Researcher: The target is a PadR family transcriptional regulator from Oscillospiraceae, possibly one domain of it. The binder is a 64-residue minibinder.
Target: MANGEPTKKVSVELLCLSLLQEKDMYGYEMSQEIFRRSGGLLSMAEAAIYMSMYRLVKRGVVTDRRELSGDVKSRVRVYYHLTESGMEYFQEILADYKRSAQGMQNFFAYHTEDDHERN
Starting binder: SEEEPFSDEELQELVSKVETKDQLKRLIRELDANGASEAQLLRVAETFFAMMRARGLEDAEEAQ

Structure prediction before any mutation:
Amino acid sequence: MANGEPTKKVSVELLCLSLLQEKDMYGYEMSQEIFRRSGGLLSMAEAAIYMSMYRLVKRGVVTDRRELSGDVKSRVRVYYHLTESGMEYFQEILADYKRSAQGMQNFFAYHTEDDHERN
Amino acid sequence: SEEEPFSDEELQELVSKVETKDQLKRLIRELDANGASEAQLLRVAETFFAMMRARGLEDAEEAQ
């Protein structure tokens, strides 16, 4: 059994909803933006994004719609849209994440500041 | 111990017949309603997107 290896601290939901507050996007587009904006440090497969969107649609956090692409061929993409209640949910989970991340930063920086002041 | 509602073999057979995201959505919904675990649903989605990638498709469904 693996020894509880590094858990992803960042929820696929959190990252996707952050993107969707900017504009409607489709799954592959979100996958690429997560990779690009993280400098390659976060990589979320389309399947994980799809399953997160599936759950969020069931809960009314996002909606989906089919759209034709702008291509010469008739192509259909599934775009996701953040709902008003979804914006409230997003703000909650973002605040929780920021509080947790700040707590971790404070914890690990403590001795560095003490060492700095002890000079 | 707990009975698994679906075997991995059954799931792979079902997903092998899926060609579009609409079909995937329906399959995922049915499996979820019948007690498939989150891990099983994720594996089904992973297989589907791997099949799309192998055919050179990204996120688009081919409209007919």
Where on the target does the binder sit?

Modeller: Mostly on a target helix carrying Glu46, Ala47, Tyr50, Met51, Tyr54, Arg55 and Lys58, and on nearby strands with Asp64, Arg66, Ser69 and Arg75 to Val78. Greasy and charged patches lie side by side. The binder's second and third helices cover the target helix, and its C-terminal tail runs along the strands. Binder Leu24, Ile28, Leu41 and Phe49 supply nonpolar contacts, while Asp32 and Glu38 face the target's basic residues.

Researcher: How far can these answers be trusted?

Modeller: Every structure and outcome here is computed, not measured: a change in binding means that a structure prediction model rates the variant's interface differently. Whether any of these designs really binds is unknown.

Researcher: Take Arg29→Ala/Asp59→Pro/Ala60→Gly/Ala63→Pro, one change on helix 2 and three in the tail. Is binding increased, decreased or unchanged?

Modeller: Increased, by prediction, and this mutant becomes the parent. In the starting design, Asp59 has no lasting target contact, and the other three positions make only fleeting ones. Now Pro59 packs against target Tyr28, and the whole pose shifts. Binder Lys21 reaches Val78, Asp32 adds a salt bridge to Arg55, and Glu61 hydrogen-bonds to Ser69. Proline stiffens a chain and glycine loosens it, so a reshaped tail may be part of the reason, but the four changes can't be separated.

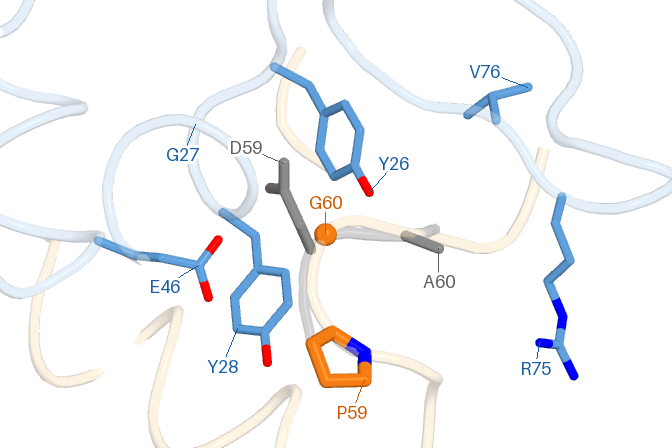
Asp59→Pro and Ala60→Gly near target Tyr28, Glu46 and Val76, with the old side chains gray, the new ones orange and the target's residues blue. Only one of the repeated predictions is pictured each time, with dashes for its possible hydrogen bonds; the text follows the consensus of the predictions, so the two can differ.

Researcher: Next, Lys25→Glu on helix 2. Does it make the binder stick better?

Modeller: No, predicted binding stays roughly where it was, and the parent is kept. Lys25 forms a salt bridge with target Asp64, and its backbone hydrogen-bonds to Tyr50. Glu25 keeps the backbone bond and packs on Tyr54, but puts a negative charge near Asp64. Since reversing the charge costs so little, the salt bridge probably contributes little to the prediction.

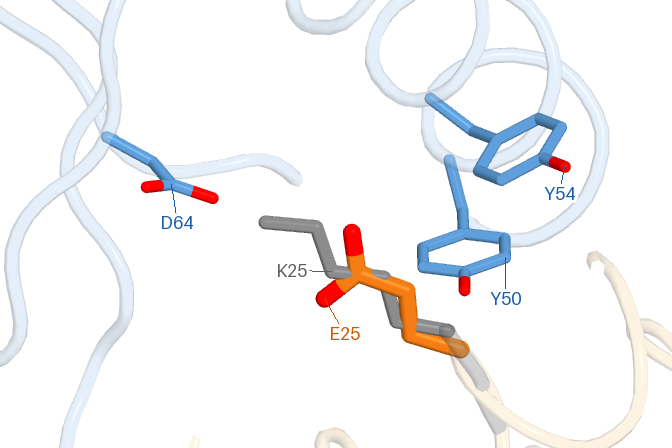
Lys25→Glu beside target Tyr50, Tyr54 and Asp64.

Researcher: On helix 3, Glu38 forms a salt bridge with target Arg55. Does the Glu38→Arg mutant outperform the parent?

Modeller: Incorrect; it is predicted to do far worse, so the parent stays. The model no longer settles on a docked arrangement it trusts, which leaves no new contacts to read. A likely factor is charge: arginine can't replace glutamate's attraction to Arg55 and would repel it instead.

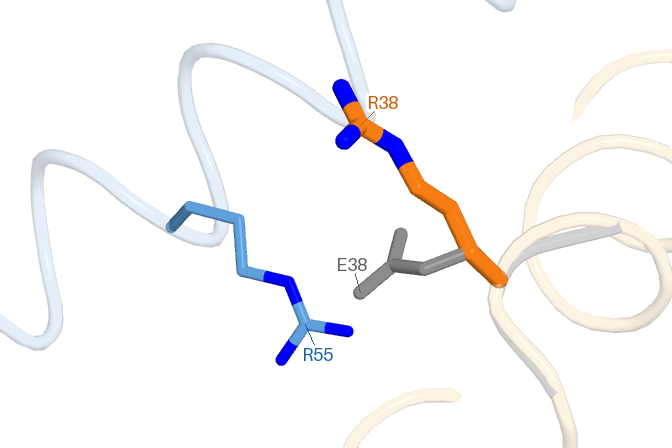
Glu38→Arg laid onto the parent's pose, beside target Arg55.

Researcher: Now Leu57→Ile, at the start of the tail. Weaker or stronger?

Modeller: Neither, according to the prediction; the parent is unchanged. Leu57 only grazes target Arg75, and Ile57 has no lasting contact at all. Swapping one nonpolar side chain for another of the same size at the interface's edge would be expected to matter little.

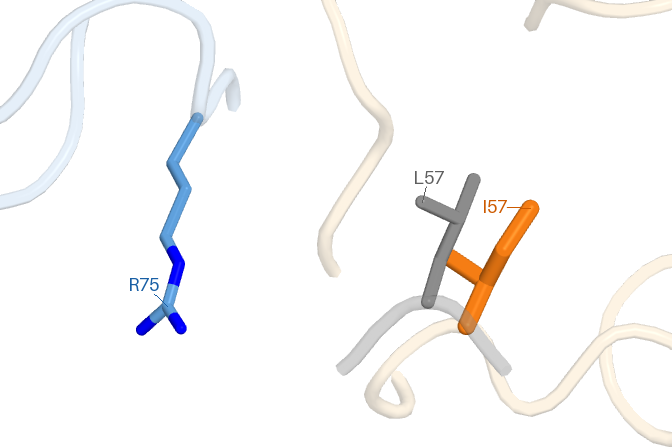
Leu57→Ile near target Arg75.

Researcher: Leu41, on helix 3, packs on target Met51. How would you classify Leu41→Gln?

Modeller: Decreased, in the model's estimate, and the parent stays. Gln41 gives up the contact with Met51 and hydrogen-bonds to Arg55 instead. Elsewhere, binder Asp32 loses its hydrogen bond to Tyr54. The probable reason is polarity: glutamine is a poorer partner than leucine for a nonpolar methionine, and the new hydrogen bond doesn't make up for it.

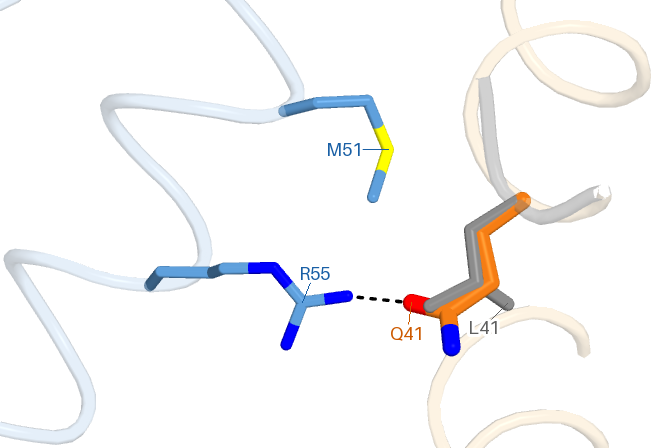
Leu41→Gln beside target Met51 and Arg55.

Researcher: Asp32, on helix 2, hydrogen-bonds to target Tyr54, packs on it, and forms salt bridges with Arg55 and Lys58. Does Asp32→Phe improve matters?

Modeller: No, it makes predicted binding far worse, and the parent is kept. Again there is no docked pose to rely on, so the new contacts can't be described. The old ones suggest a reason: phenylalanine has no charge to offer two basic residues.

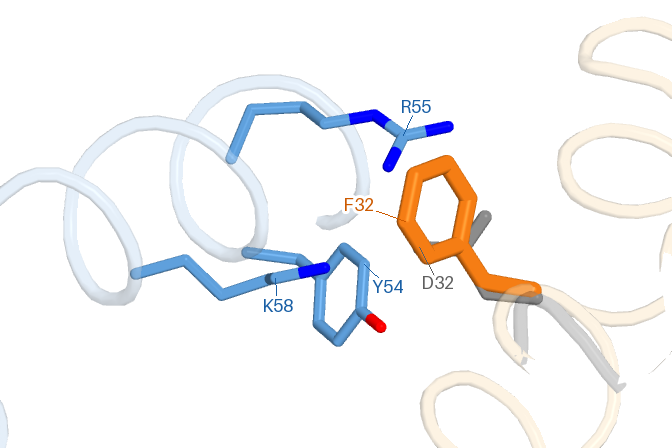
Asp32→Phe laid onto the parent's pose, near target Tyr54, Arg55 and Lys58.

Researcher: Then a combination: Leu24→Met/Glu38→Lys/Leu57→Gly/Glu61→Asp. Does it outperform the parent?

Modeller: Incorrect; the prediction is far worse, and the parent stays. In the parent, Leu24 packs on target Tyr50, Glu38 pairs with Arg55, and Glu61 hydrogen-bonds to Ser69 and forms salt bridges with Arg75 and Arg77. Leu57 adds only a passing touch. The model finds no dependable pose for the mutant. Lys38 places a positive charge opposite Arg55, which may hurt, but four changes arrive together and none can be singled out.

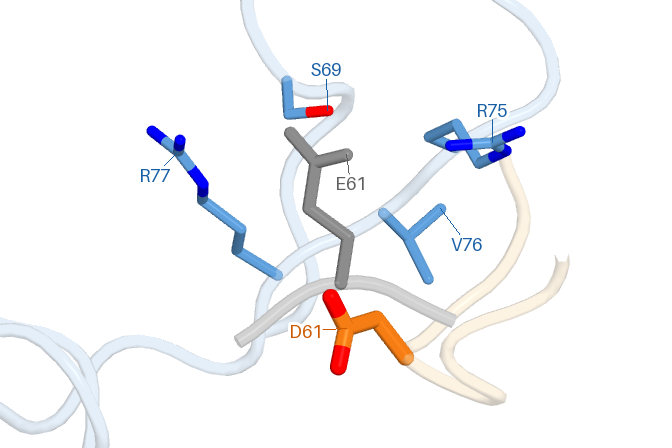
Glu61→Asp, one of the four changes, laid onto the parent's pose near target Ser69, Arg75 and Arg77.

Researcher: Lys21, early in helix 2, packs on target Val78. With Lys21→Phe, is the binder stronger or weaker?

Modeller: Stronger, on the model's reckoning, and this mutant becomes the parent. Phe21 still packs on Val78. The tail loses two hydrogen bonds, from Glu61 to Ser69 and from Gln64's backbone to Ser74's, yet the prediction improves. A nonpolar aromatic ring probably suits valine better than a charged lysine does.

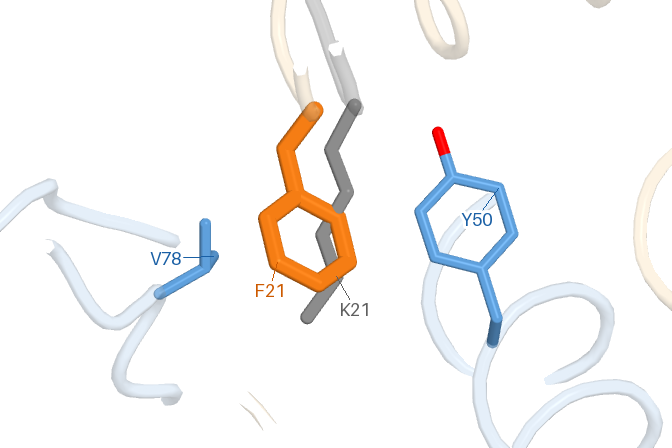
Lys21→Phe beside target Tyr50 and Val78.

Researcher: Now Gln12→Glu/Phe21→Met/Asn34→Gln/Pro59→Asp, which changes two positions altered earlier. Increased, decreased or unchanged?

Modeller: Unchanged, as predicted, so the parent stays. Positions 12 and 34 have no lasting target contact before or after. Met21 packs on both Tyr50 and Val78, and Asp59 still packs on Tyr28 as Pro59 did. Methionine is nonpolar too, which may be why position 21 tolerates it, though offsetting effects among the four can't be excluded.

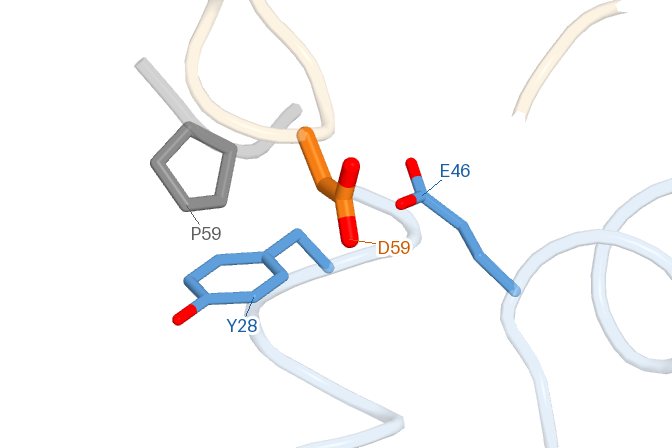
Pro59→Asp, one of the four changes, near target Tyr28 and Glu46.

Researcher: Next, Lys25→Gln/Leu41→Val/Phe49→Trp/Arg53→Lys, spread over helices 2 and 3. Does this mutant stick better?

Modeller: No, its predicted binding is far worse, and the parent is kept. The parent has Lys25 at Asp64 and Tyr50, Leu41 on Met51, Phe49 across Glu46, Ala47 and Tyr50, and Arg53 in a salt bridge with target Glu46. The mutant has no trustworthy pose. Altering the size of two nonpolar side chains at once may disturb the packing, but the set doesn't show which change matters.

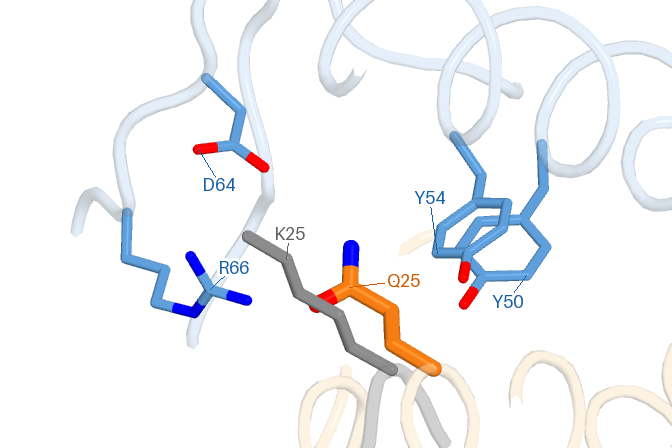
Lys25→Gln, one of the four changes, near target Tyr50, Tyr54 and Asp64.

Researcher: Back to position 38, with Glu38→Asp. Does it outperform the parent?

Modeller: Incorrect; predicted performance is on par, and the parent stays. Asp38 keeps the salt bridge with target Arg55. The side chain is shorter but carries the same negative charge, which is probably why little changes.

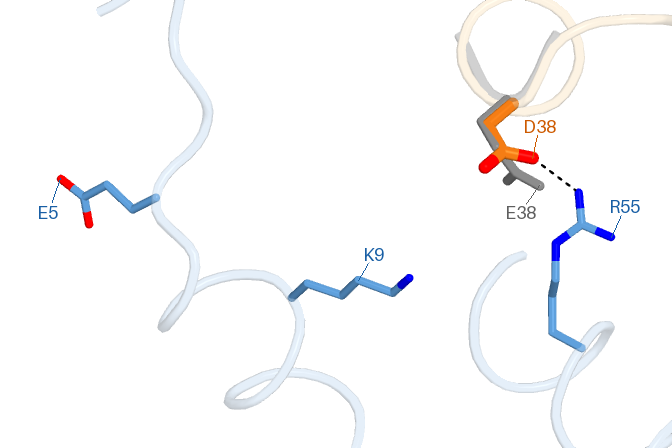
Glu38→Asp near target Arg55, with target Glu5 and Lys9 also drawn.

Researcher: And Leu41→Tyr, opposite target Met51? Weaker or stronger?

Modeller: Weaker, and by a large margin in the prediction; the parent stays. Tyr41 still packs on Met51, so the direct contact survives. The losses are next door, where binder Asp32 drops its hydrogen bond and packing with Tyr54 and its salt bridge with Arg55. Tyrosine is bulkier than leucine, and that extra size may be what disturbs the neighbouring contacts.

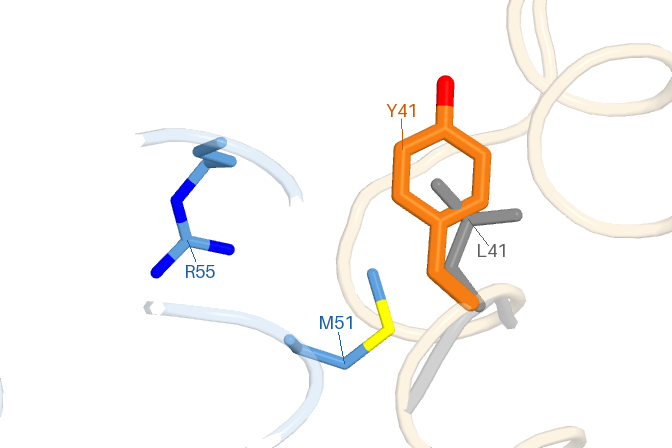
Leu41→Tyr beside target Met51 and Arg55.

Researcher: In the tail, Glu62 forms a salt bridge with target Arg66, packs on Val76 and shares a backbone hydrogen bond with it. What does Glu62→Ser do?

Modeller: Increased binding is the prediction, and this mutant becomes the parent. Ser62 keeps only the backbone bond to Val76. Around it, Gly60's backbone hydrogen-bonds to target Glu46, Glu61 bonds to Ser69, and Gln64 pairs backbone to backbone with Ser74. Lys25 loses its backbone bond to Tyr50. A smaller, uncharged side chain may let the tail settle better, with the new hydrogen bonds outweighing the lost salt bridge.

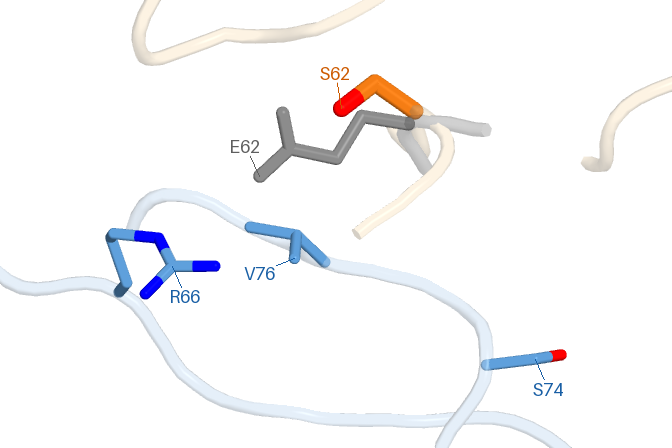
Glu62→Ser near target Arg66, Ser74 and Val76.

Researcher: Its neighbour Glu61 hydrogen-bonds to target Ser69, packs on Arg75 and Arg77, and forms a salt bridge with Arg77. Does Glu61→Trp help?

Modeller: No, predicted binding stays about level, and so does the parent. Trp61 gives up the hydrogen bond and salt bridge but packs across Ser69, Arg75, Val76 and Arg77. Binder Glu58 gains a salt bridge with Arg75, while Gly60 loses its bond to target Glu46. Broad aromatic packing seems to compensate for the lost charge.

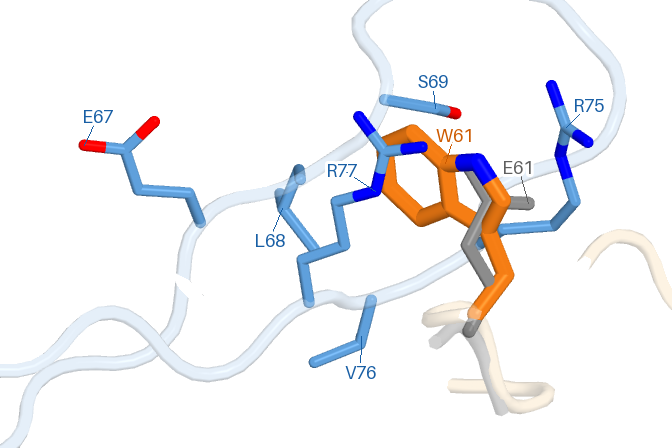
Glu61→Trp across target Ser69, Arg75, Val76 and Arg77.

Researcher: Leu24, on helix 2, packs on target Tyr50. Is the Leu24→Trp mutant better than the parent?

Modeller: Incorrect; it is predicted to be worse, and the parent stays. Trp24 packs on both Tyr50 and Met51, so it gains contact locally. Meanwhile binder Phe49 loses its packing on target Glu46, and Gln64 moves from Leu68 to Ser74. Tryptophan's greater bulk may push the surroundings out of place.

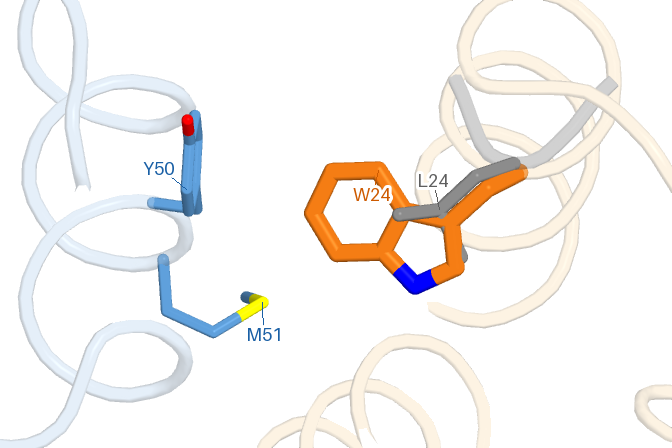
Leu24→Trp beside target Tyr50 and Met51.

Researcher: Glu38→Arg again, this time on the current parent. Weaker or stronger?

Modeller: Neither, in this prediction, and the parent stays. Arg38 loses the salt bridge and lies against target Arg55 despite the like charges, and Asp32 also loses its salt bridge with Arg55. Those contacts don't explain why binding holds level. The same change is predicted to be far worse on the earlier parent, which has Lys21 and Glu62 where this one has Phe21 and Ser62. The effect therefore seems to depend on the rest of the binder.

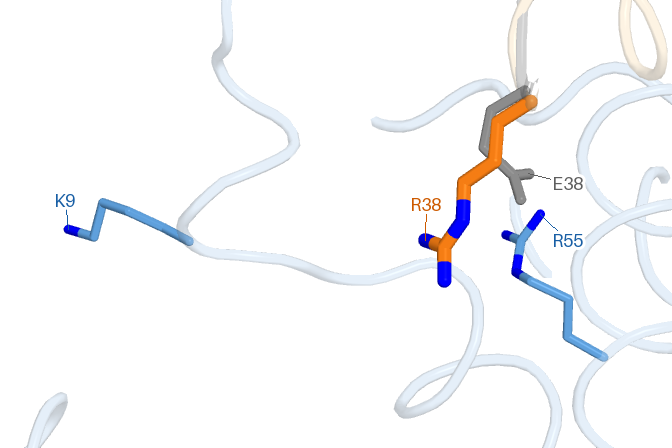
Glu38→Arg near target Lys9 and Arg55.

Researcher: Which design comes out on top?

Modeller: The Glu62→Ser mutant, which also carries Lys21→Phe and the first four changes. It is predicted to bind far better than the starting design, with a confident interface.
Final binder: SEEEPFSDEELQELVSKVETFDQLKRLIAELDANGASEAQLLRVAETFFAMMRARGLEPGESPQ

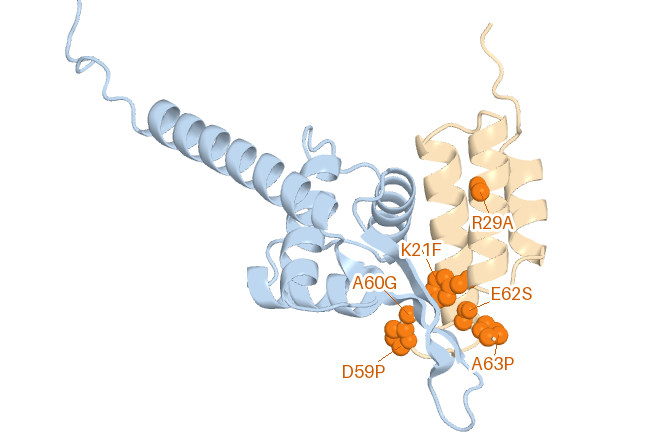
The whole final complex, with the target pale blue, the binder pale orange and the side chains that differ from the start as orange spheres.

Researcher: So what does this target want from a binder?

Modeller: The predictions favor nonpolar side chains of the right size over the target helix. Leucine at 41 suits Met51 better than polar glutamine or bulky tyrosine, and leucine at 24 suits Tyr50 better than tryptophan. Position 21 prefers phenylalanine to lysine against Val78; methionine may also serve, though it is tried only in company. Ile28, Leu42, Ala45 and Phe49 complete this surface, but none is tested alone.

Near Arg55 and Lys58, the predictions favor an acid at 32, where phenylalanine fares far worse. An acid at 38 is the cautious choice: aspartate matches glutamate, while arginine is far worse in one background and level in another.

In the tail, small serine at 62 is favored over glutamate, even at the cost of a salt bridge. Position 61 accepts glutamate or tryptophan, and position 25 tolerates a reversed charge. The proline and glycine changes at 59, 60 and 63 arrive in a helpful set, so their separate worth stays open.

What to avoid is polarity against Met51, oversized side chains at 24 and 41, and losing the acid at 32. Counting contacts is not enough either: Trp24 gains one and is still predicted to be worse, while Ser62 gives some up and is predicted to be better.